The target is invasion protein IalB from Rhodobacterales.

Target sequence: MIKNLVLLALCLPSFVSADTAYWEYRDWRVMVESFDTGEDHRVNCTAMTGGDGDPSLRIEISNGDALPPSYYPVPVLYEGAPRGYPTMMQDGQRVLFTFDDASLTEGFVSAGFDDQGFAWAQAHAHDSDSLWLLQQMRQLNTLWVTLDGEIVYEASLNGFTAAYGKIAEQCGFSTAGVIDVR

Starting binder: RRSRRDRDFRRGRHYFFFELTRNGHRIKLVFQFDLSTGDLKLLHFEPDFADSFLDALRDFIERNGFPTDDFRRFRRFFDDFRDLLEHFLRDFLR

Folding the sequences together gives this model.
């Protein structure tokens, strides 16, 4: 499905004209943006849960990135704060990504301020854990992110498998290793 | 293969999923707010509105301001933004 978008700058609403597509899979959503840059055709894929003012757990990849099986996209917990407010996660902190089967791995926070003065934070595990994380997200139901013993985010994984499959289709990569393990 | 630094996470993007049912009309809007630019983009909308509606929505938001001050807490921001859109849609769908 293709919609007209119009871009407005300077803290005003913008409606960007681009080819976009959108799907919902239970608690997960997929957004795909396509552009012709004049030199190539670019496709940006996002599978995510959360948002609406809460943190969001995202898998973002472009057809110009290294793709599975050479490189698995890292799941990232993204947090933004309103102007004048800090994020919960702070630069240099560590978090735990814990699943409902008690499996876990450590994540690392980077944080800063954007050019418009908004605070942002991101948490992700080591690249070497990306495939494992995606496999757990495919198999399990809930992921928690814990900072200093406090849960800062709870993600439903209901719909992850369909969402991951859709971005693989749209951005042209194999689901082997994640969906097709068993 | 590339380092962690080569990954281009799209920092500063927030997504808002607005749905309203009013007088039998079901409306869905998907917004992207880019904190790095201050841009609010309408990524997806249902039904397939005419350009005149989209222009009116843009003008309404411009006139009333996209409330960066109401952006203070993301849940409060989302509730305030929803209230603004419902007010607009009530007047438009009269």
């Amino acid at each position: 499905m293709i919609k007209n978008l119009v871009l407005l700058a300077l803290c005003l609403p913008s409606f960007v004209s681009a080819d976009t597509a959108y799907w919902e899979y239970r608690d997960w959503r997929v957004m795909v943006e396509s552009f012709d840059t004049g030199e190539d055709h670019r496709v940006n894929c996002t599978a995510m849960t959360g948002g609406d003012g809460d943190p969001s757990l995202r898998i973002e990849i472009s057809n110009g990135d290294a793709l599975p099986p050479s490189y698995y996209p890292v799941p990232v917990l993204y947090e933004g704060a309103p102007r004048g407010y800090p994020t919960m996660m702070q630069d240099g902190q560590r978090v735990l990504f814990t699943f409902d089967d008690a499996s876990l791995t450590e994540g690392f926070v980077s944080a800063g301020f954007d050019d418009q003065g908004f605070a942002w934070a991101q948490a992700h595990a080591h690249d070497s854990d990306s495939l494992w994380l995606l496999q757990q997200m495919r198999q399990l139901n809930t992921l928690w992110v814990t900072l200093d013993g406090e849960i800062v985010y709870e993600a439903s994984l209901n719909g992850f498998t369909a969402a991951y499959g859709k971005i693989a289709e749209q951005c042209g990569f194999s689901t082997a290793g994640v969906i097709d393990v068993r | 293969r590339r380092s962690r630094r080569d990954r281009d996470f799209r920092r500063g993007r927030h997504y808002f999923f607005f749905e309203l049912t009013r007088n039998g009309h079901r409306i869905k809007l998907v917004f992207q707010f880019d904190l790095s630019t201050g841009d609010l983009k309408l990524l997806h909308f249902e039904p397939d509105f005419a350009d005149s509606f989209l222009d009116a929505l843009r003008d309404f938001i411009e006139r009333n301001g996209f409330p960066t001050d109401d952006f203070r807490r993301f849940r409060r921001f989302f509730d305030d933004f929803r209230d603004l859109l419902e007010h607009f849609l009530r007047d438009f769908l009269r």

All structures and binding effects here come from computation, with nothing measured in a lab.

The first mutant is R10F, in the binder's first helix, where the arginine lies against the target's N44 and E60 and hydrogen-bonds to both. With this edit, the target is predicted to find the binder a tighter partner. F10 makes no lasting contact in this model, but the binder repositions, and its K41 gains a salt bridge to the target's E33. The benefit may come from that new seating. R10F is carried forward.

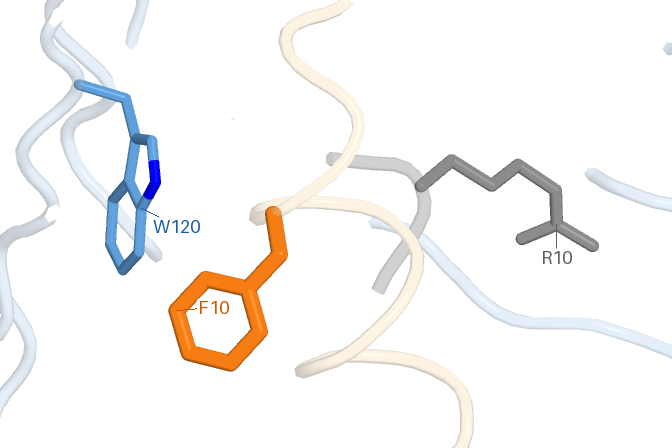
R10F near the target's W120, with the old binder laid onto the new pose (old side chain gray, new one orange, target residues blue). Only one of the repeated predictions is pictured each time, with dashes for its possible hydrogen bonds; the text counts only contacts that most of the models share.

Next come R2L, L35T and F78R. The binder's loop residue R2 has no stable partner, L35 in another loop touches the target's L7 and F118, and F78 in the third helix rests on the target's D52 and G53. In the calculations, the set appears to boost binding. L2 only grazes the target, T35 keeps F118 and hydrogen-bonds to D114, and R78 forms a salt bridge with D52. Giving those aspartates polar partners plausibly helps, though no edit is tested alone. All three join the running best.

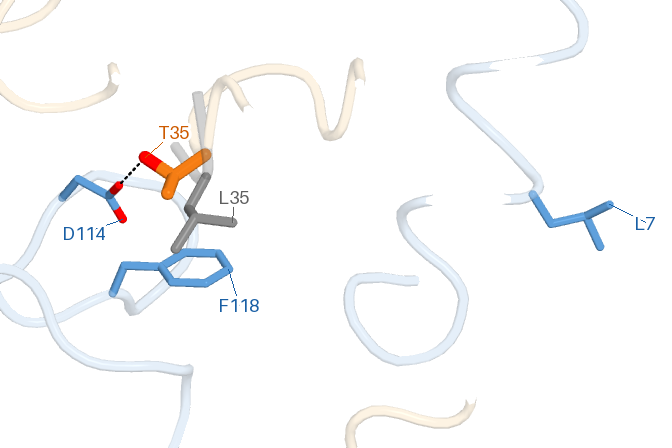
L35T with the target's L7, D114 and F118.

F74I changes a third-helix ring that sits among the target's G53, G80, A81, P82 and F118. Against the running best, the variant is at a predicted disadvantage in binding. I74 reaches only G53, so the shorter, branched side chain probably cannot span this patch.

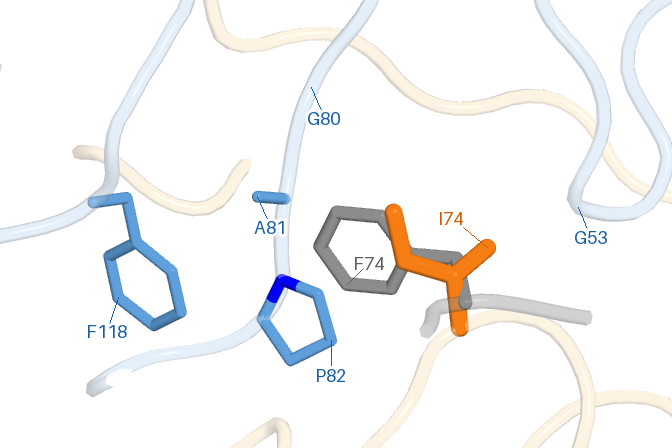
F74I with the target's G53, G80, A81, P82 and F118.

R13W, K28Y and L43Q each alter a binder strand. R13 and K28 form salt bridges with the target's E33 and E24 respectively, and L43 leans on its T20. The target is expected to find this mutant a far looser partner. The binder moves, W13 keeps only a backbone hydrogen bond to the target's R58, and Q43 makes glancing contact. Y28 hydrogen-bonds to the target's Y22, E24 and R29, which may be poor compensation for the lost charge pairs.

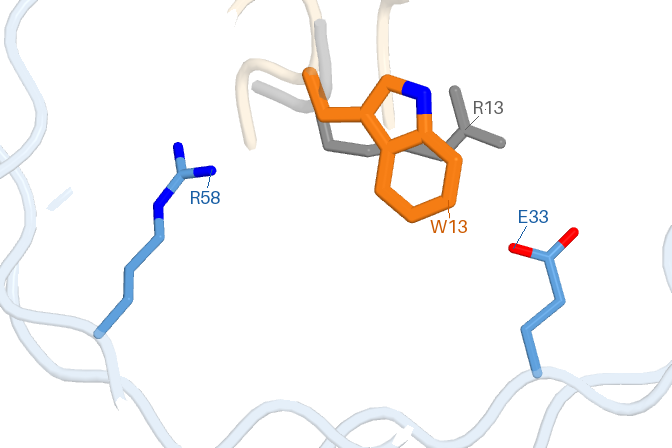
R13W with the target's E33 and R58.

Y15I is in the first strand, where the tyrosine covers the target's M31 and M48 and bonds backbone to backbone with D52. In the model, it appears to compromise binding severely. I15 keeps these contacts, but the binder's nearby F17 loses the target's Y22 and M48. The aromatic ring may help organize the surrounding packing.

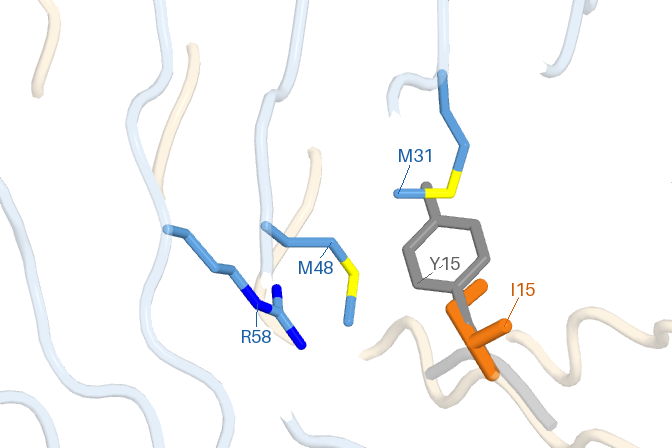
Y15I with the target's M31, M48 and R58.

The next mutant combines L2R, V30P and F74L. L2 skims the target's S62 and D65, second-strand V30 touches its Y22, and F74 fills the patch around its P82. On predicted binding, the advantage goes to the running best. The binder shifts, R2 pairs with D65 and P30 still meets Y22, but L74 holds only G53 and P82. Losing the ring is a likely cost, and proline may also disturb the strand.

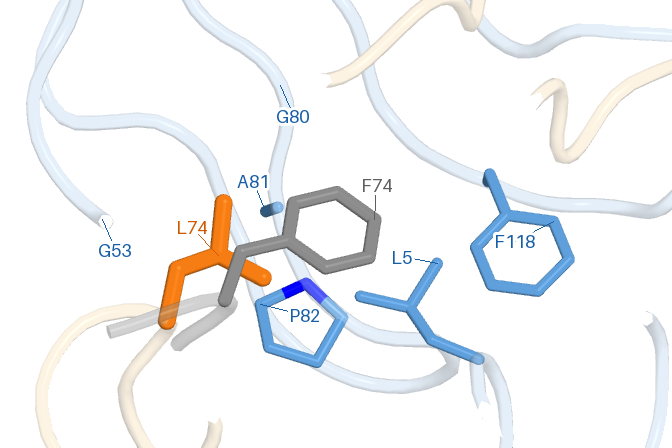
F74L with the target's L5, G53, G80, A81, P82 and F118.

D6F replaces a first-helix aspartate that forms a salt bridge with the target's R42 but also sits near its like-charged D65. The target is predicted to find this a looser partner. F6 settles against the target's N44, E60 and S62, while the binder's F9 and F10 lose contacts. The new ring apparently does not repay the lost salt bridge and disturbed neighbors.

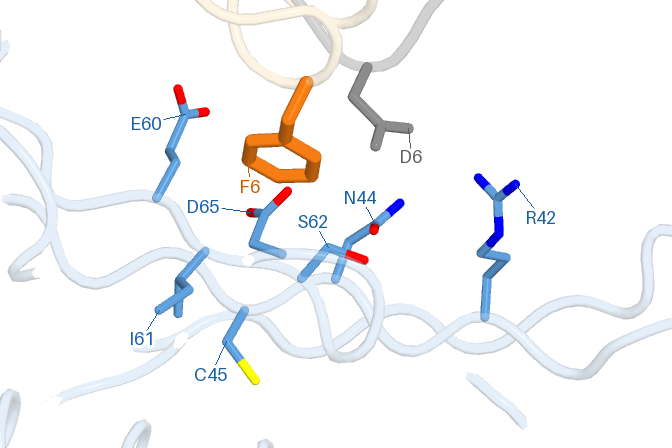
D6F with the target's R42, N44, C45, E60, I61, S62 and D65.

K28P edits the second-strand lysine that lies along the target's E24 and pairs with its charge. Computationally, it appears to weaken binding greatly. P28 only brushes the target's Y22 and E24, and the binder moves, its R26 taking over the salt bridge. Since both replacements of K28 appear in poor mutants, the lysine probably matters, and proline also lacks the backbone NH that strands use to pair.

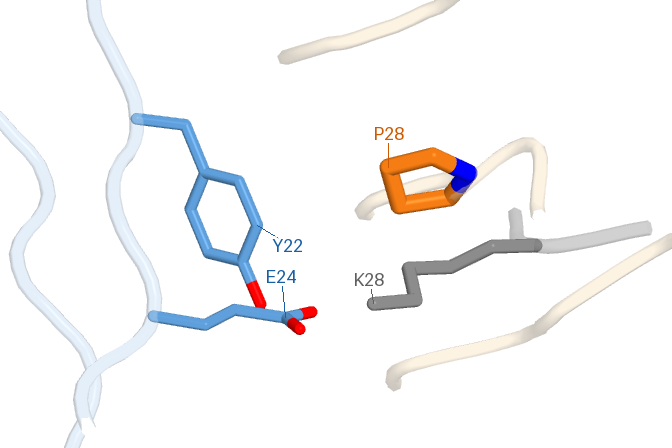
K28P with the target's Y22 and E24.

H44V changes a third-strand histidine resting on the target's Y22. Set against the running best, the variant trails by a wide margin in predicted binding. V44 still touches Y22, but the binder is displaced, and its L42 loses backbone hydrogen bonds to the target's F15 and S17. Histidine's flat ring may help keep that strand aligned.

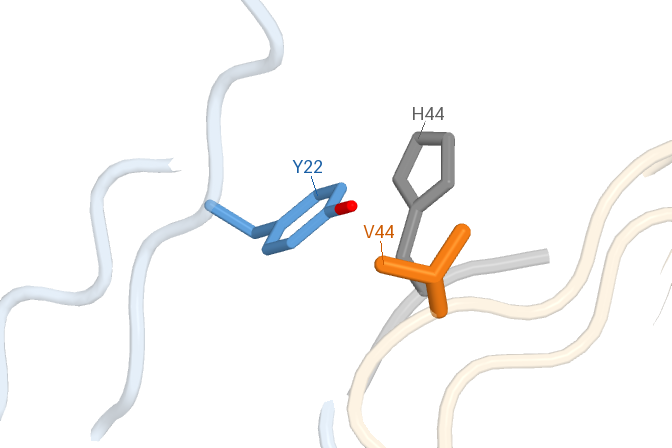
H44V with the target's Y22.

G38F, D39L and F74I follow. In the third strand, G38 lightly touches the target's L5 and A9, and D39 its A9 and L12, while F74 again covers the P82 patch. The target should find this a much looser partner, going by the prediction. The binder reseats and F38 reaches the target's F118, but L39 and I74 hold nothing consistently. F74I is unfavorable alone, and the strand edits may add to the damage.

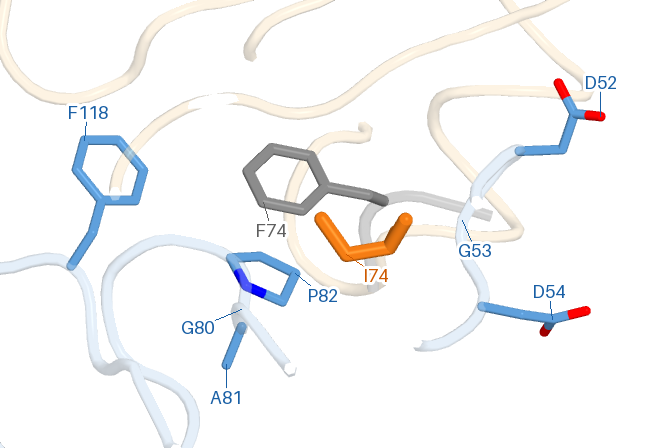
F74I with the target's D52, G53, D54, G80, A81, P82 and F118.

Next are R1G, S36R and F77I. The binder's terminal R1 grazes the target's D65 and A66, loop residue S36 grazes its Q116, and third-helix F77 has no regular partner. As modelled, these edits appear to improve binding. G1 and R36 remain marginal, while I77 now nestles against the target's P82. That added nonpolar contact is a plausible cause, though it is not isolated. This mutant becomes the running best.

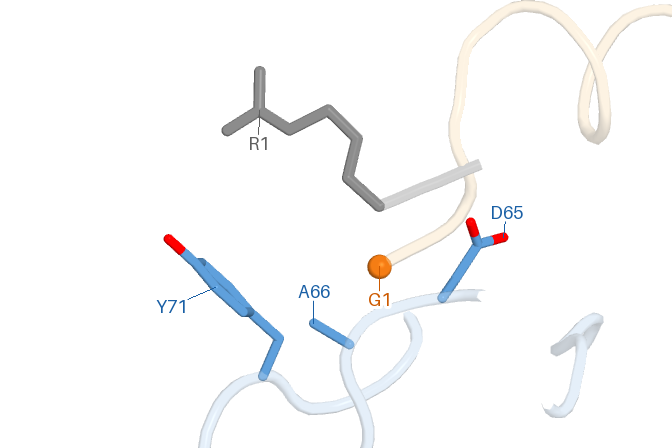
R1G with the target's D65, A66 and Y71.

Then come L2M, R5W and H44R. L2 now lies against the target's E60 and I61, first-helix R5 sits near its like-charged R42, and H44 rests on its Y22. Predicted binding favors the running best by a long way. The binder shifts, M2 only skims the target's Y71, and W5 finds no partner. R44 keeps Y22 and hydrogen-bonds to its backbone. As with valine, touching Y22 may not be enough to replace histidine, though the other edits could share the blame.

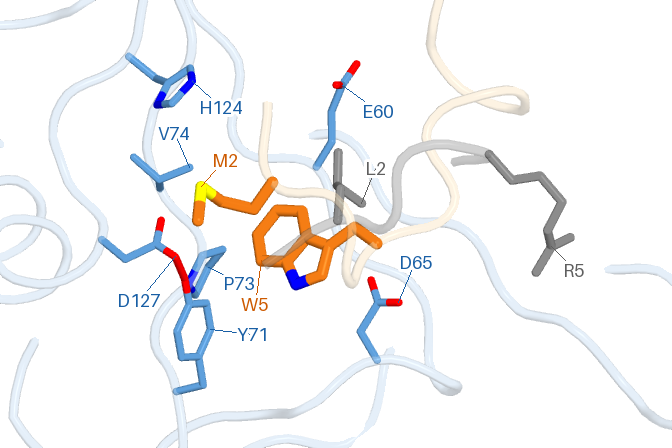
L2M and R5W, with the old binder laid onto the new pose, near the target's E60, D65, Y71, P73, V74, H124 and D127.

R82M changes a third-helix arginine with no persistent target contact. With it, the target is predicted to find the binder a far looser partner. M82 makes no contact either, and the binder's L54 loses the target's V16. The contacts do not explain so large a drop.

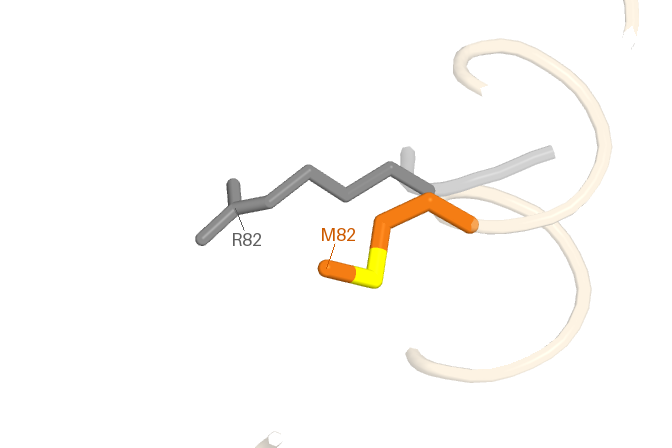
R82M, with no target residue close enough to draw.

Q32R, L42F and R72L come together. Second-strand Q32 brushes the target's E33, and loop residue R72 touches its Y85. Third-strand L42 lies against the target's F15 and V16, with backbone bonds to F15 and S17. In the calculations, the set appears to compromise binding badly. The binder moves, R32 forms a salt bridge with E33, and L72 meets the target's G80, A81 and P82, but F42 merely grazes its T20. Losing the backbone pairing may outweigh those gains.

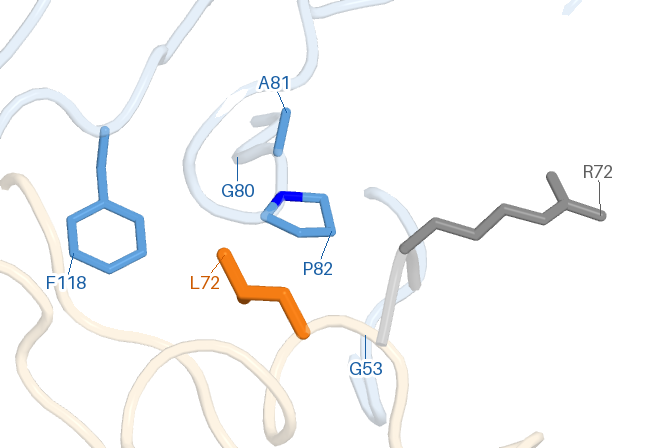
R72L, with the old binder laid onto the new pose, near the target's G53, G80, A81, P82 and F118.

L2E, F9V and Y15N replace, in order, a leucine on the target's E60 and I61, a first-helix ring on its E33, F35 and N44, and the tyrosine over its M31 and M48. The running best has the advantage in predicted binding. The binder shifts, E2 loses contact, and V9 only skims the target's R42 and N44, while N15 keeps the tyrosine's contacts. Reduced nonpolar packing is a likely cause. The drop is smaller than with Y15I alone, so ring loss cannot be the whole story at position 15.

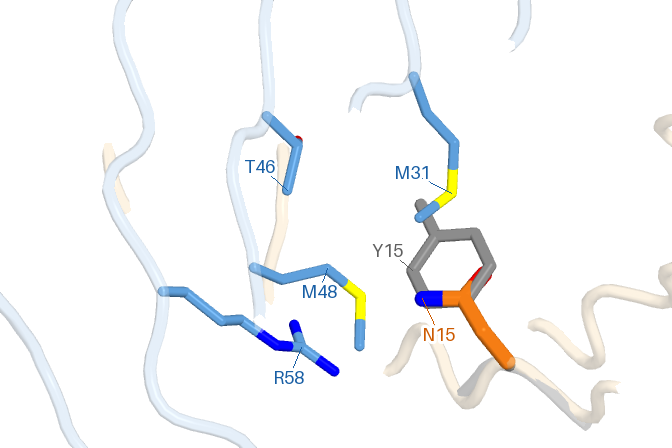
Y15N with the target's M31, T46, M48 and R58.

The best design overall carries R1G, R2L, R10F, L35T, S36R, F77I and F78R. It is predicted to bind far better than the starting binder, with a confidently modelled interface.

Final binder: GLSRRDRDFFRGRHYFFFELTRNGHRIKLVFQFDTRTGDLKLLHFEPDFADSFLDALRDFIERNGFPTDDFRRFRRIRDDFRDLLEHFLRDFLR

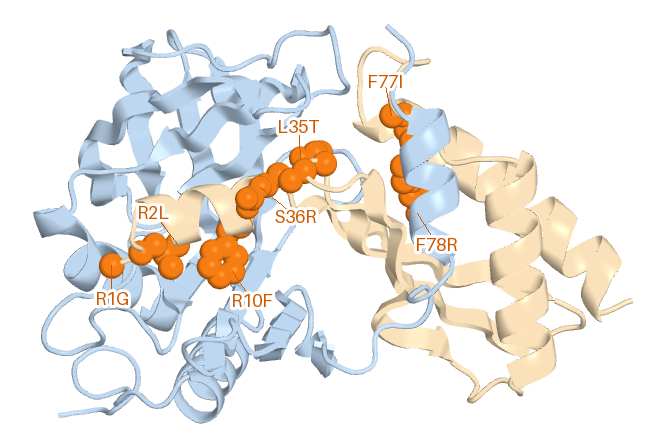
The final complex, with the target pale blue, the binder pale orange and side chains that differ from the start as orange spheres.

For this target, the predictions favor rings at several binder positions: F74 across the target's G80 to P82 and F118, Y15 over its M31 and M48, H44 on its Y22, and F10, which ends up against its N44, C45, E60 and I61. They also favor keeping D6 opposite the target's R42 and K28 opposite its E24.

Evidence from combined edits is less certain, but supports arginines at binder positions 13 and 78 facing the target's E33 and D52, T35 hydrogen-bonding to its D114, I77 against its P82, and L42 paired with its F15 to S17 backbone. The predictions argue against aliphatic replacements for F74, proline in the second strand, and trading salt bridges for bulky rings. Even a position with no target contact deserves caution, as the binder's R82 shows.